# Designing a nanobody against phosphoglycerate kinase

Target, phosphoglycerate kinase: MEKELKYLAEAIDNPLKPLCAILGGSKISGKIDVIQNLMVKADSILIGGGMMFTFYKALGYNIGNSLLEEDKVELAKEILEKAKSSGKKLLLPTDVVYGSKFDNSAETKIFKADSLPPEYNDWMGMDIGPDSIKTFSDEILNSKTIIWNGPMGVFEMDNFAKGTFEVAKALASATDNGAITIIGGGDSASAIAKAGLEEKVSHVSTGGGASLEFLEGKKLPGVEALTEV

Starting nanobody (VHH): EVQLVESGGGVVQPGGSLRLSCVASRIDFSNILFAWYRQTPGNQRDWLATIMKDGKTSYADSVKGRFTVSRDNAKNTVYLQMNSLRPEDTALYYCRDGMSEYWGQGTLVTVSS

This is the structural model for those sequences.
Amino acid sequence: MEKELKYLAEAIDNPLKPLCAILGGSKISGKIDVIQNLMVKADSILIGGGMMFTFYKALGYNIGNSLLEEDKVELAKEILEKAKSSGKKLLLPTDVVYGSKFDNSAETKIFKADSLPPEYNDWMGMDIGPDSIKTFSDEILNSKTIIWNGPMGVFEMDNFAKGTFEVAKALASATDNGAITIIGGGDSASAIAKAGLEEKVSHVSTGGGASLEFLEGKKLPGVEALTEV
Amino acid sequence: EVQLVESGGGVVQPGGSLRLSCVASRIDFSNILFAWYRQTPGNQRDWLATIMKDGKTSYADSVKGRFTVSRDNAKNTVYLQMNSLRPEDTALYYCRDGMSEYWGQGTLVTVSS
């Protein structure tokens, strides 16, 4: 128990490099402190899930009827500029699975993130596309420490689950190759479990809070006492 | 912060009906899609039904024809009318504003004789 807590704290505070952080889910507003900490600590940051559309809007892309945190578009722009100026590798998906409606049986099409045709303005982006899966998987497999928080798409729908499950499989492969893989957040933990990969990654935090505190750069009292020695 | 509170669950016999409610607060309700999900023990959450901001609806095959989703924008409430209930509909039911990351308590539906 205490050895595992110390191992996790060291993996986050003094990670084996390269450190790759994967952030998904619907909203930037819930992850501001995490993103700011990872801009300092991570070698690469991969963005997926519904929050990617707020970044796309900041870049001036047409996002159709996709989820949007309108009041966070300026913050997304600042994050992109900071990543560029600091030399941090912040990767957005380059292609997106669009659905005609929020429904597992929706008609789907894959478009490049910057090239949604106007006739699809009523469609919504619901998963990362196959080119993005390959790019994210390659980054994961080239990293020594990977932290994952939040799904890549609407993984409760089979038609929009591939991005999330392919990332989970890449994490399992990276772990098999000796990388440290840390899964945080309820939805990421659910996705790993649904894929049957809980035993194939280094750590799954179902409690969210302590894992999120590590990602935010906060130190837990018990962990600090262990690391001083 | 957005709050979605599910209610209306209970115990019913096979063939029975229930109406679930999802009351939303602190949200621009009329401009948001909503979806219902359910979770059975040992399984992941399944999508059931969606209602778009314009009122268009869609359903998973497992519930099509038996469940009806509706919304009342004046009451900031989403409903799930469940008819012809079966034992396999026993689950914890959740309402979400599309892709919310966190799951609340849900409302329990038990279908047993």

The site lies mostly on target loops. It combines a hydrophobic patch around Phe102, Met124 and Val154, glycine-rich stretches near Gly25, Gly50 and Gly153, and charged residues including Lys27, Lys31, Glu156 and Asp187. The nanobody meets it with both its CDR loops and its framework. Numbering is sequential along each chain and follows no antibody scheme.

All structures and binding effects here are model predictions, and experiments might show something different.

## CDR3 and CDR2 around target Phe102

Met99Trp, in CDR3, is predicted to boost binding over the starting design. The methionine lies against target Phe102 and Val154, and its backbone hydrogen-bonds to target Ser26. Tryptophan gives up that bond but keeps the packing and extends it to target Gly49, Gly50, Leu67, Met126 and Gly153. A broad, flat ring probably suits this surface, where glycines leave the backbone accessible between hydrophobic side chains. This variant becomes the running best.

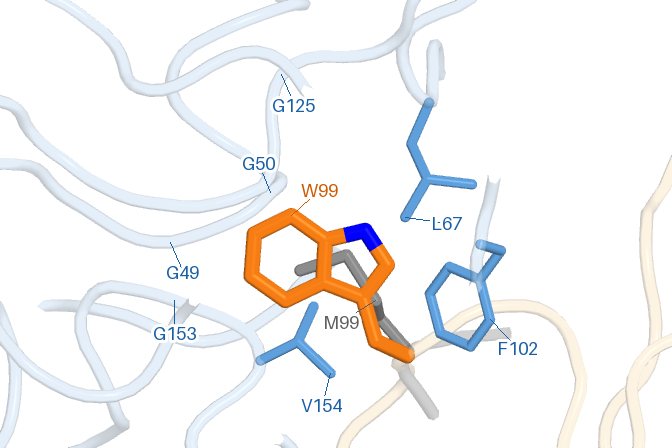
Met99Trp, with the old side chain in gray, the new one in orange, and target residues including Gly50, Leu67, Phe102 and Val154 in blue. Throughout, dashed lines are the polar contacts of just the one model drawn; the text goes by what most predictions agree on, which may be fewer bonds.

Thr50Leu, in CDR2, sharply decreases predicted affinity. Threonine both rests against target Phe102 and hydrogen-bonds to its backbone, whereas the leucine variant cannot be placed reliably on the target. Leucine has no hydroxyl and is bulkier, so the position likely needs a small polar group despite its aromatic neighbor. Thr50 stays.

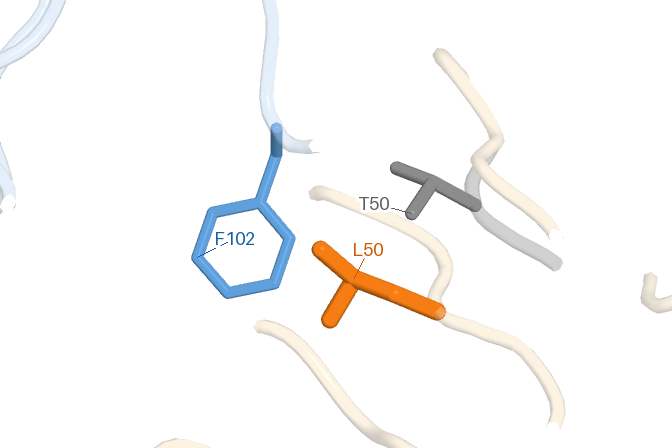
Thr50Leu beside target Phe102.

Met52Asn, also in CDR2, is predicted to diminish binding greatly. Methionine only grazes target Asn65 and Phe102, yet with asparagine no dependable binding arrangement emerges. Such light contacts do not explain so large a loss, and the mutation is dropped.

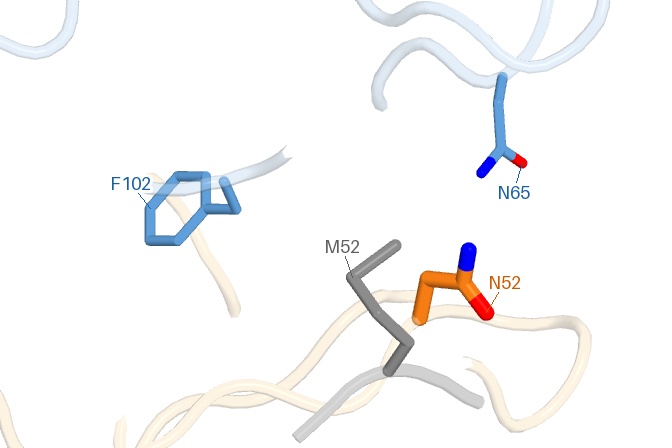
Met52Asn with target Asn65 and Phe102.

## CDR3 along the target loop at Ser26 and Lys27

With Asp97Asn, predicted affinity decreases steeply. The CDR3 aspartate forms a salt bridge with target Lys27, and after the mutation the nanobody's placement is uncertain. Asparagine has almost the same shape but no charge, which suggests that the negative charge is what matters here. The running best keeps Asp97.

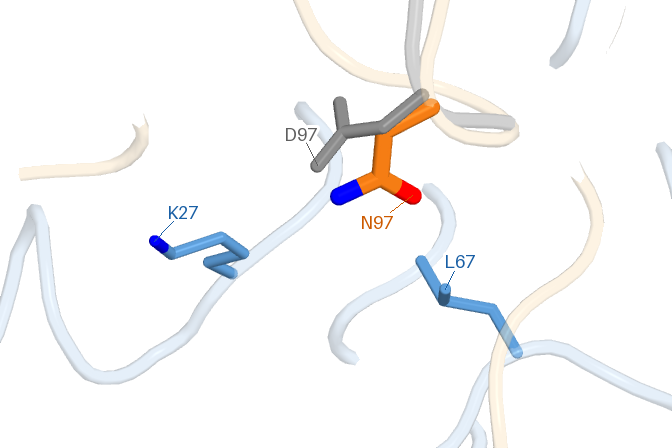
Asp97Asn with target Lys27 and Leu67.

Glu101Val is predicted to diminish binding severely. This CDR3 glutamate sits against target Gly25 and forms a salt bridge with target Lys31, although it also lies near the like-charged target Asp187. Valine would remove both the repulsion and the attraction, and it yields no convincing complex. The salt bridge and the longer reach appear to outweigh the nearby acid, and Glu101 remains.

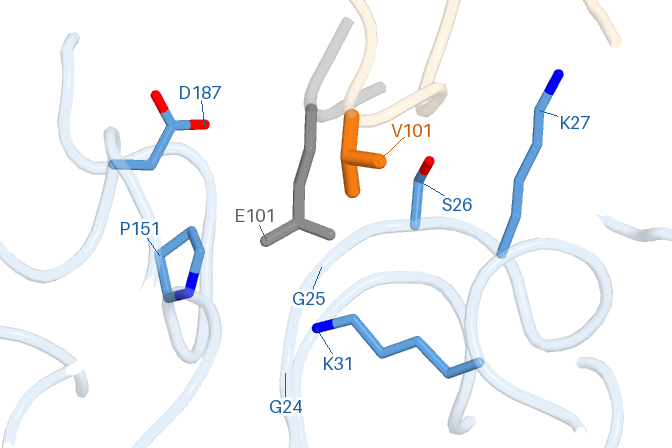
Glu101Val laid onto the earlier design's pose, with target residues including Gly25, Lys31 and Asp187.

Together, Lys53Asn in CDR2 and Ser100Asp in CDR3 cause a large decrease in predicted affinity. The original residues only brush target Asn65 and Ser26, respectively. Both replacements gain hydrogen bonds, Asn53 to the backbone of target Leu68 and Asp100 to target Ser26, but the nanobody shifts. Binder Trp47 gains contact with target Lys101 and the Phe102 backbone, while binder Leu33, Tyr37 and Gln44 lose their respective packing against target Met124, Glu156 and Lys194. Binder Asp28 also approaches another acid, target Glu69. The new bonds seem not to repay this wider disruption. Neither mutation can be blamed alone, and neither is kept.

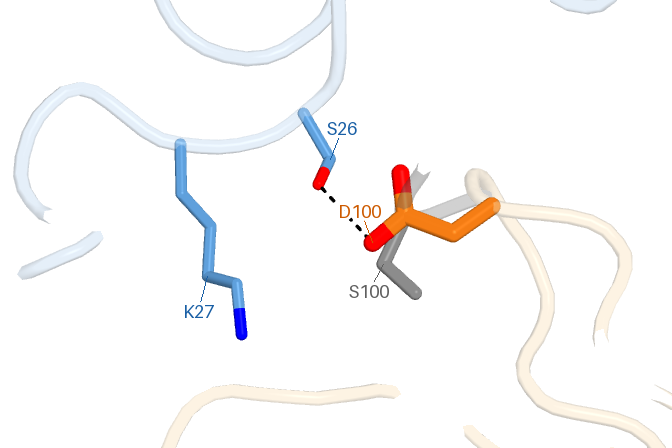
Ser100Asp with target Ser26 and Lys27.

## CDR2 and CDR3 across the hydrophobic patch and its charged rim

Met52Glu increases predicted affinity. Like methionine, glutamate lightly touches target Asn65 and Phe102, and it also skims target Lys101 and Met124. Elsewhere, binder Ser58 loses its hydrogen bond to target Asp103. An acid near target Lys101 may be electrostatically favorable, but no salt bridge appears, so this explanation is tentative. Glu52 joins Trp99 in the running best.

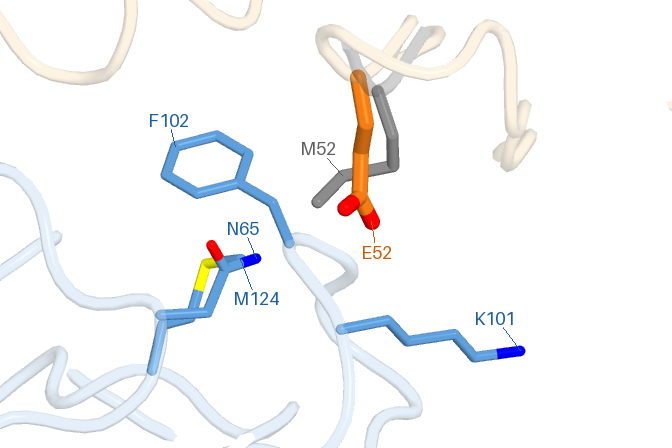
Met52Glu with target Asn65, Lys101, Phe102 and Met124.

Trp99Ser is predicted to diminish binding drastically. Tryptophan spans the target's glycines and its Leu67, Phe102, Met126 and Val154 side chains, while the serine variant finds no well-defined position. A small polar residue presumably leaves that surface uncovered. Trp99 is retained.

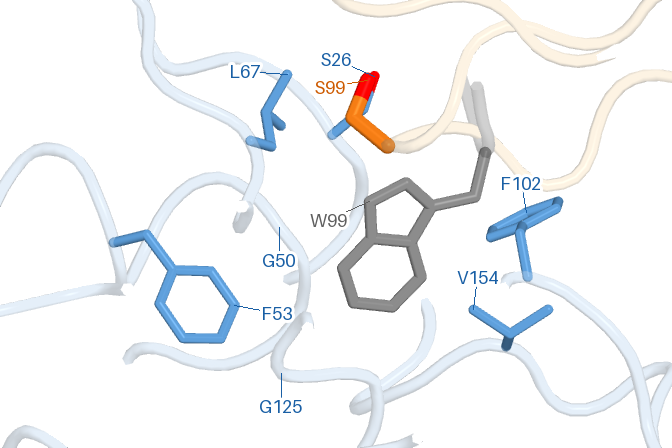
Trp99Ser among target residues including Gly50, Phe53, Leu67, Phe102 and Val154.

Combining Glu52Leu with Glu101Asp greatly decreases predicted affinity. In the running best, Glu52 makes only glancing contacts, while Glu101 lies against target Gly25 and Pro151 and pairs with target Lys31. The double mutant's complex is too uncertain to interpret. Aspartate may be too short to preserve the salt bridge, or branched, uncharged leucine may fit poorly at position 52. These effects cannot be separated, and both glutamates stay.

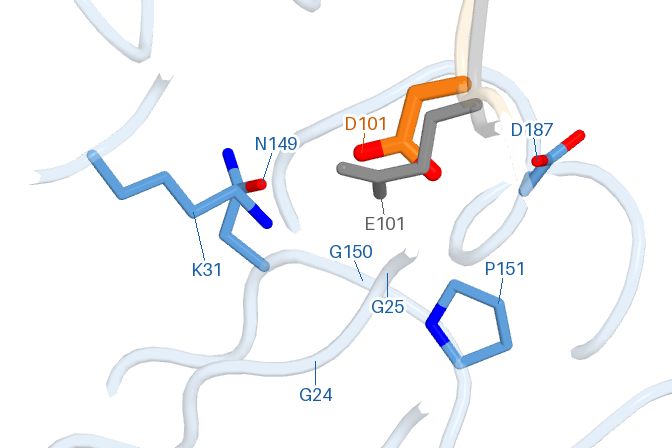
Glu101Asp with target residues including Gly25, Lys31, Pro151 and Asp187.

Asp97Ser with Gly98Pro, adjacent mutations in CDR3, is predicted to diminish binding strongly. Beforehand, Asp97 pairs with target Lys27 and Gly98 just reaches target Phe102. Afterward, the nanobody has no reliable placement. Losing the charge could be enough, as Asp97Asn suggests, and proline may also restrict a backbone that glycine leaves flexible. The pair is discarded.

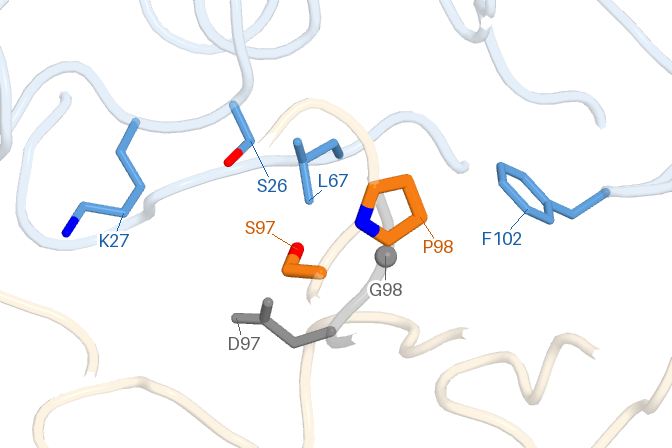
Asp97Ser and Gly98Pro with target Ser26, Lys27, Leu67 and Phe102.

## CDR1 and CDR3 near target Leu67

Asn31Lys in CDR1 plus Trp99Met in CDR3 decreases predicted affinity. Binder position 31 has no persistent target contact with either side chain. Met99 keeps target Leu67 but leaves the rest of tryptophan's footprint for target Ser26, Lys27 and Glu69. Binder Glu101 gains hydrogen bonds to the backbone of target Ser26 and Lys27 and is no longer close to target Asp187. The lost ring packing plausibly outweighs those gains, though this variant does not isolate it. The running best is unchanged.

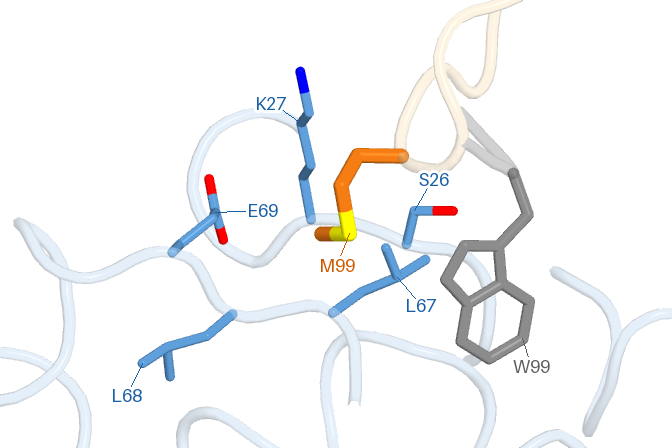
Trp99Met, with the old binder laid onto the new pose, beside target Ser26, Lys27, Leu67, Leu68 and Glu69.

Ile32Tyr, in CDR1, is predicted to diminish binding. Isoleucine makes no consistent contact with the target, whereas tyrosine reaches target Lys27 and Leu67. The added packing does not account for the decrease, and it shows that a new contact need not improve a design. The variant is set aside.

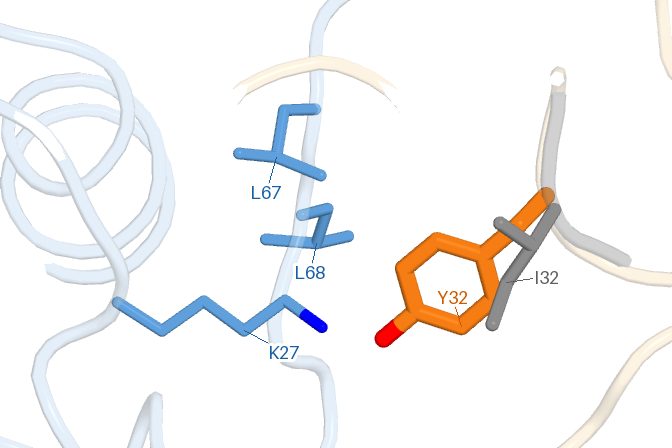
Ile32Tyr with target Lys27, Leu67 and Leu68.

When Asn31Lys and Ile32Tyr are made together, predicted affinity increases. Binder Lys31 still has no lasting target contact, and Tyr32 now rests against target Leu67 without target Lys27. Since tyrosine alone is unfavorable, the lysine makes the difference in this pairing, although it is never tried by itself. It may reposition CDR1 so that the ring stays clear of target Lys27, the partner of binder Asp97, but the contacts do not establish this. Both mutations enter the running best.

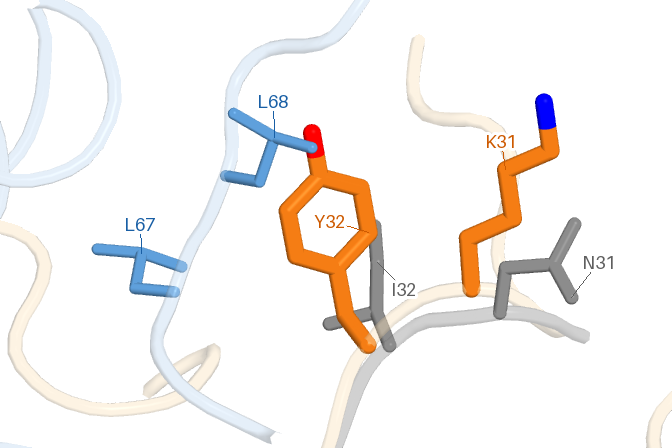
Asn31Lys and Ile32Tyr with target Leu67 and Leu68.

## The target's glycine-rich surface and the Asp103 edge

Ser58Asn in CDR2, combined with Trp99Met, is predicted to diminish binding sharply. Position 58 lies against target Asp103 whether it is serine or asparagine. Met99 retains only target Leu67 from a tryptophan footprint that now also includes target Phe53, and binder Glu101 loses its packing against target Gly25. The contacts point toward position 99, though a contribution from Asn58 cannot be excluded. Neither mutation is carried forward.

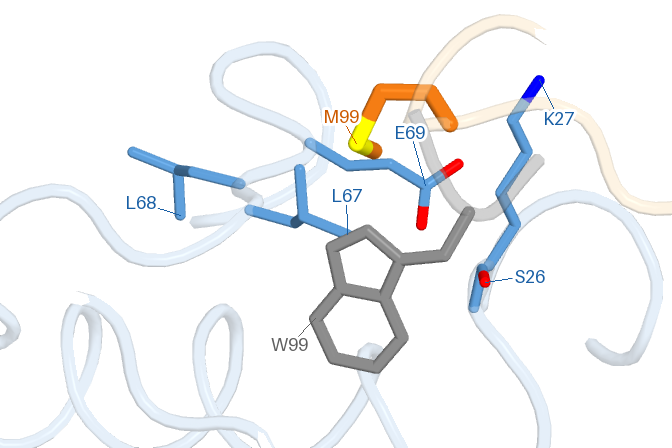
Trp99Met near target Ser26, Lys27, Leu67, Leu68 and Glu69, with the old binder superimposed on the new pose.

Trp99Met by itself produces a large decrease in predicted affinity. Here methionine stays on target Gly49, Gly50, Gly153 and Val154 and adds target Ser26, but it loses target Phe53, Leu67, Phe102 and Met126. Hydrophobic character alone seems insufficient, since a thin, flexible chain cannot cover the glycines and all the surrounding side chains at once. The running best keeps its tryptophan.

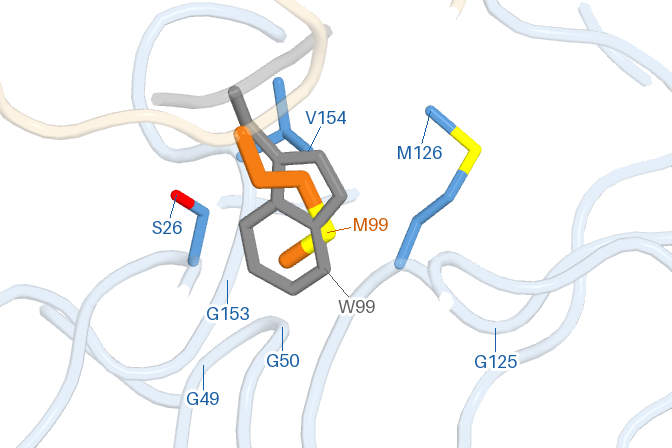
Trp99Met with target residues including Ser26, Gly49, Gly50, Met126 and Val154.

Trp99Phe is predicted to diminish binding, though less than methionine does in the same background. Phenylalanine preserves much of tryptophan's packing, including target Leu67 and Met126, and adds target Ser26. It loses target Phe53 and Phe102, while binder Glu101 is no longer near target Asp187. The smaller ring appears to be a partial substitute that falls short of the target's aromatic residues, and it is not adopted.

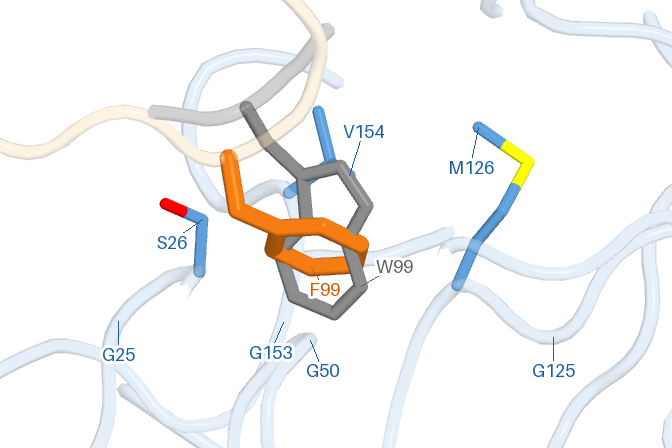
Trp99Phe with target residues including Ser26, Gly50, Met126, Gly153 and Val154.

## The whole interface

The best design overall carries Asn31Lys, Ile32Tyr, Met52Glu and Met99Trp. Its predicted affinity is far higher than that of the starting nanobody, and its interface is modelled with confidence.

Final nanobody: EVQLVESGGGVVQPGGSLRLSCVASRIDFSKYLFAWYRQTPGNQRDWLATIEKDGKTSYADSVKGRFTVSRDNAKNTVYLQMNSLRPEDTALYYCRDGWSEYWGQGTLVTVSS

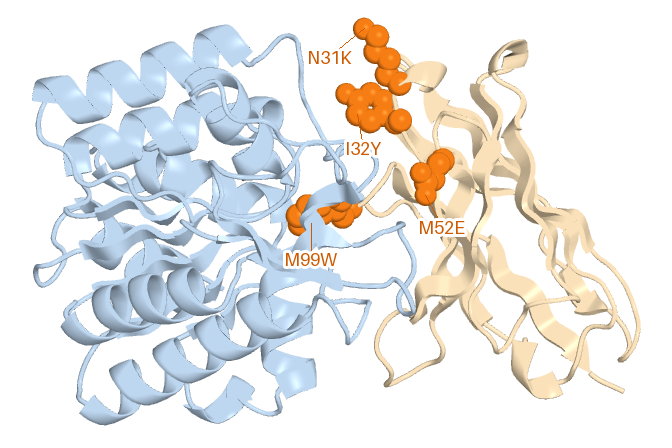
The final complex, with the target in pale blue, the binder in pale orange and the side chains that differ from the start as orange spheres.

The predictions favor a large aromatic side chain at binder position 99, with tryptophan the best of those tried, covering the target's glycines and reaching its Phe53, Leu67, Phe102, Met126 and Val154. Around it they favor complementary charges: binder Asp97 for target Lys27 and binder Glu101 for target Lys31. Binder Arg96, which is never varied, pairs with target Glu156 and Asp187.

At target Phe102, the preference is for a small hydrogen-bonding residue at binder position 50, alongside packing from the unchanged binder Leu33, Ala35 and Trp47. At the rim, the predictions favor glutamate at binder position 52, and tyrosine at 32 when lysine accompanies it at 31.

They argue against shrinking position 99, neutralizing either CDR3 acid, or placing leucine at 50 or asparagine at 52. They also disfavor new hydrogen bonds that come at the cost of existing packing.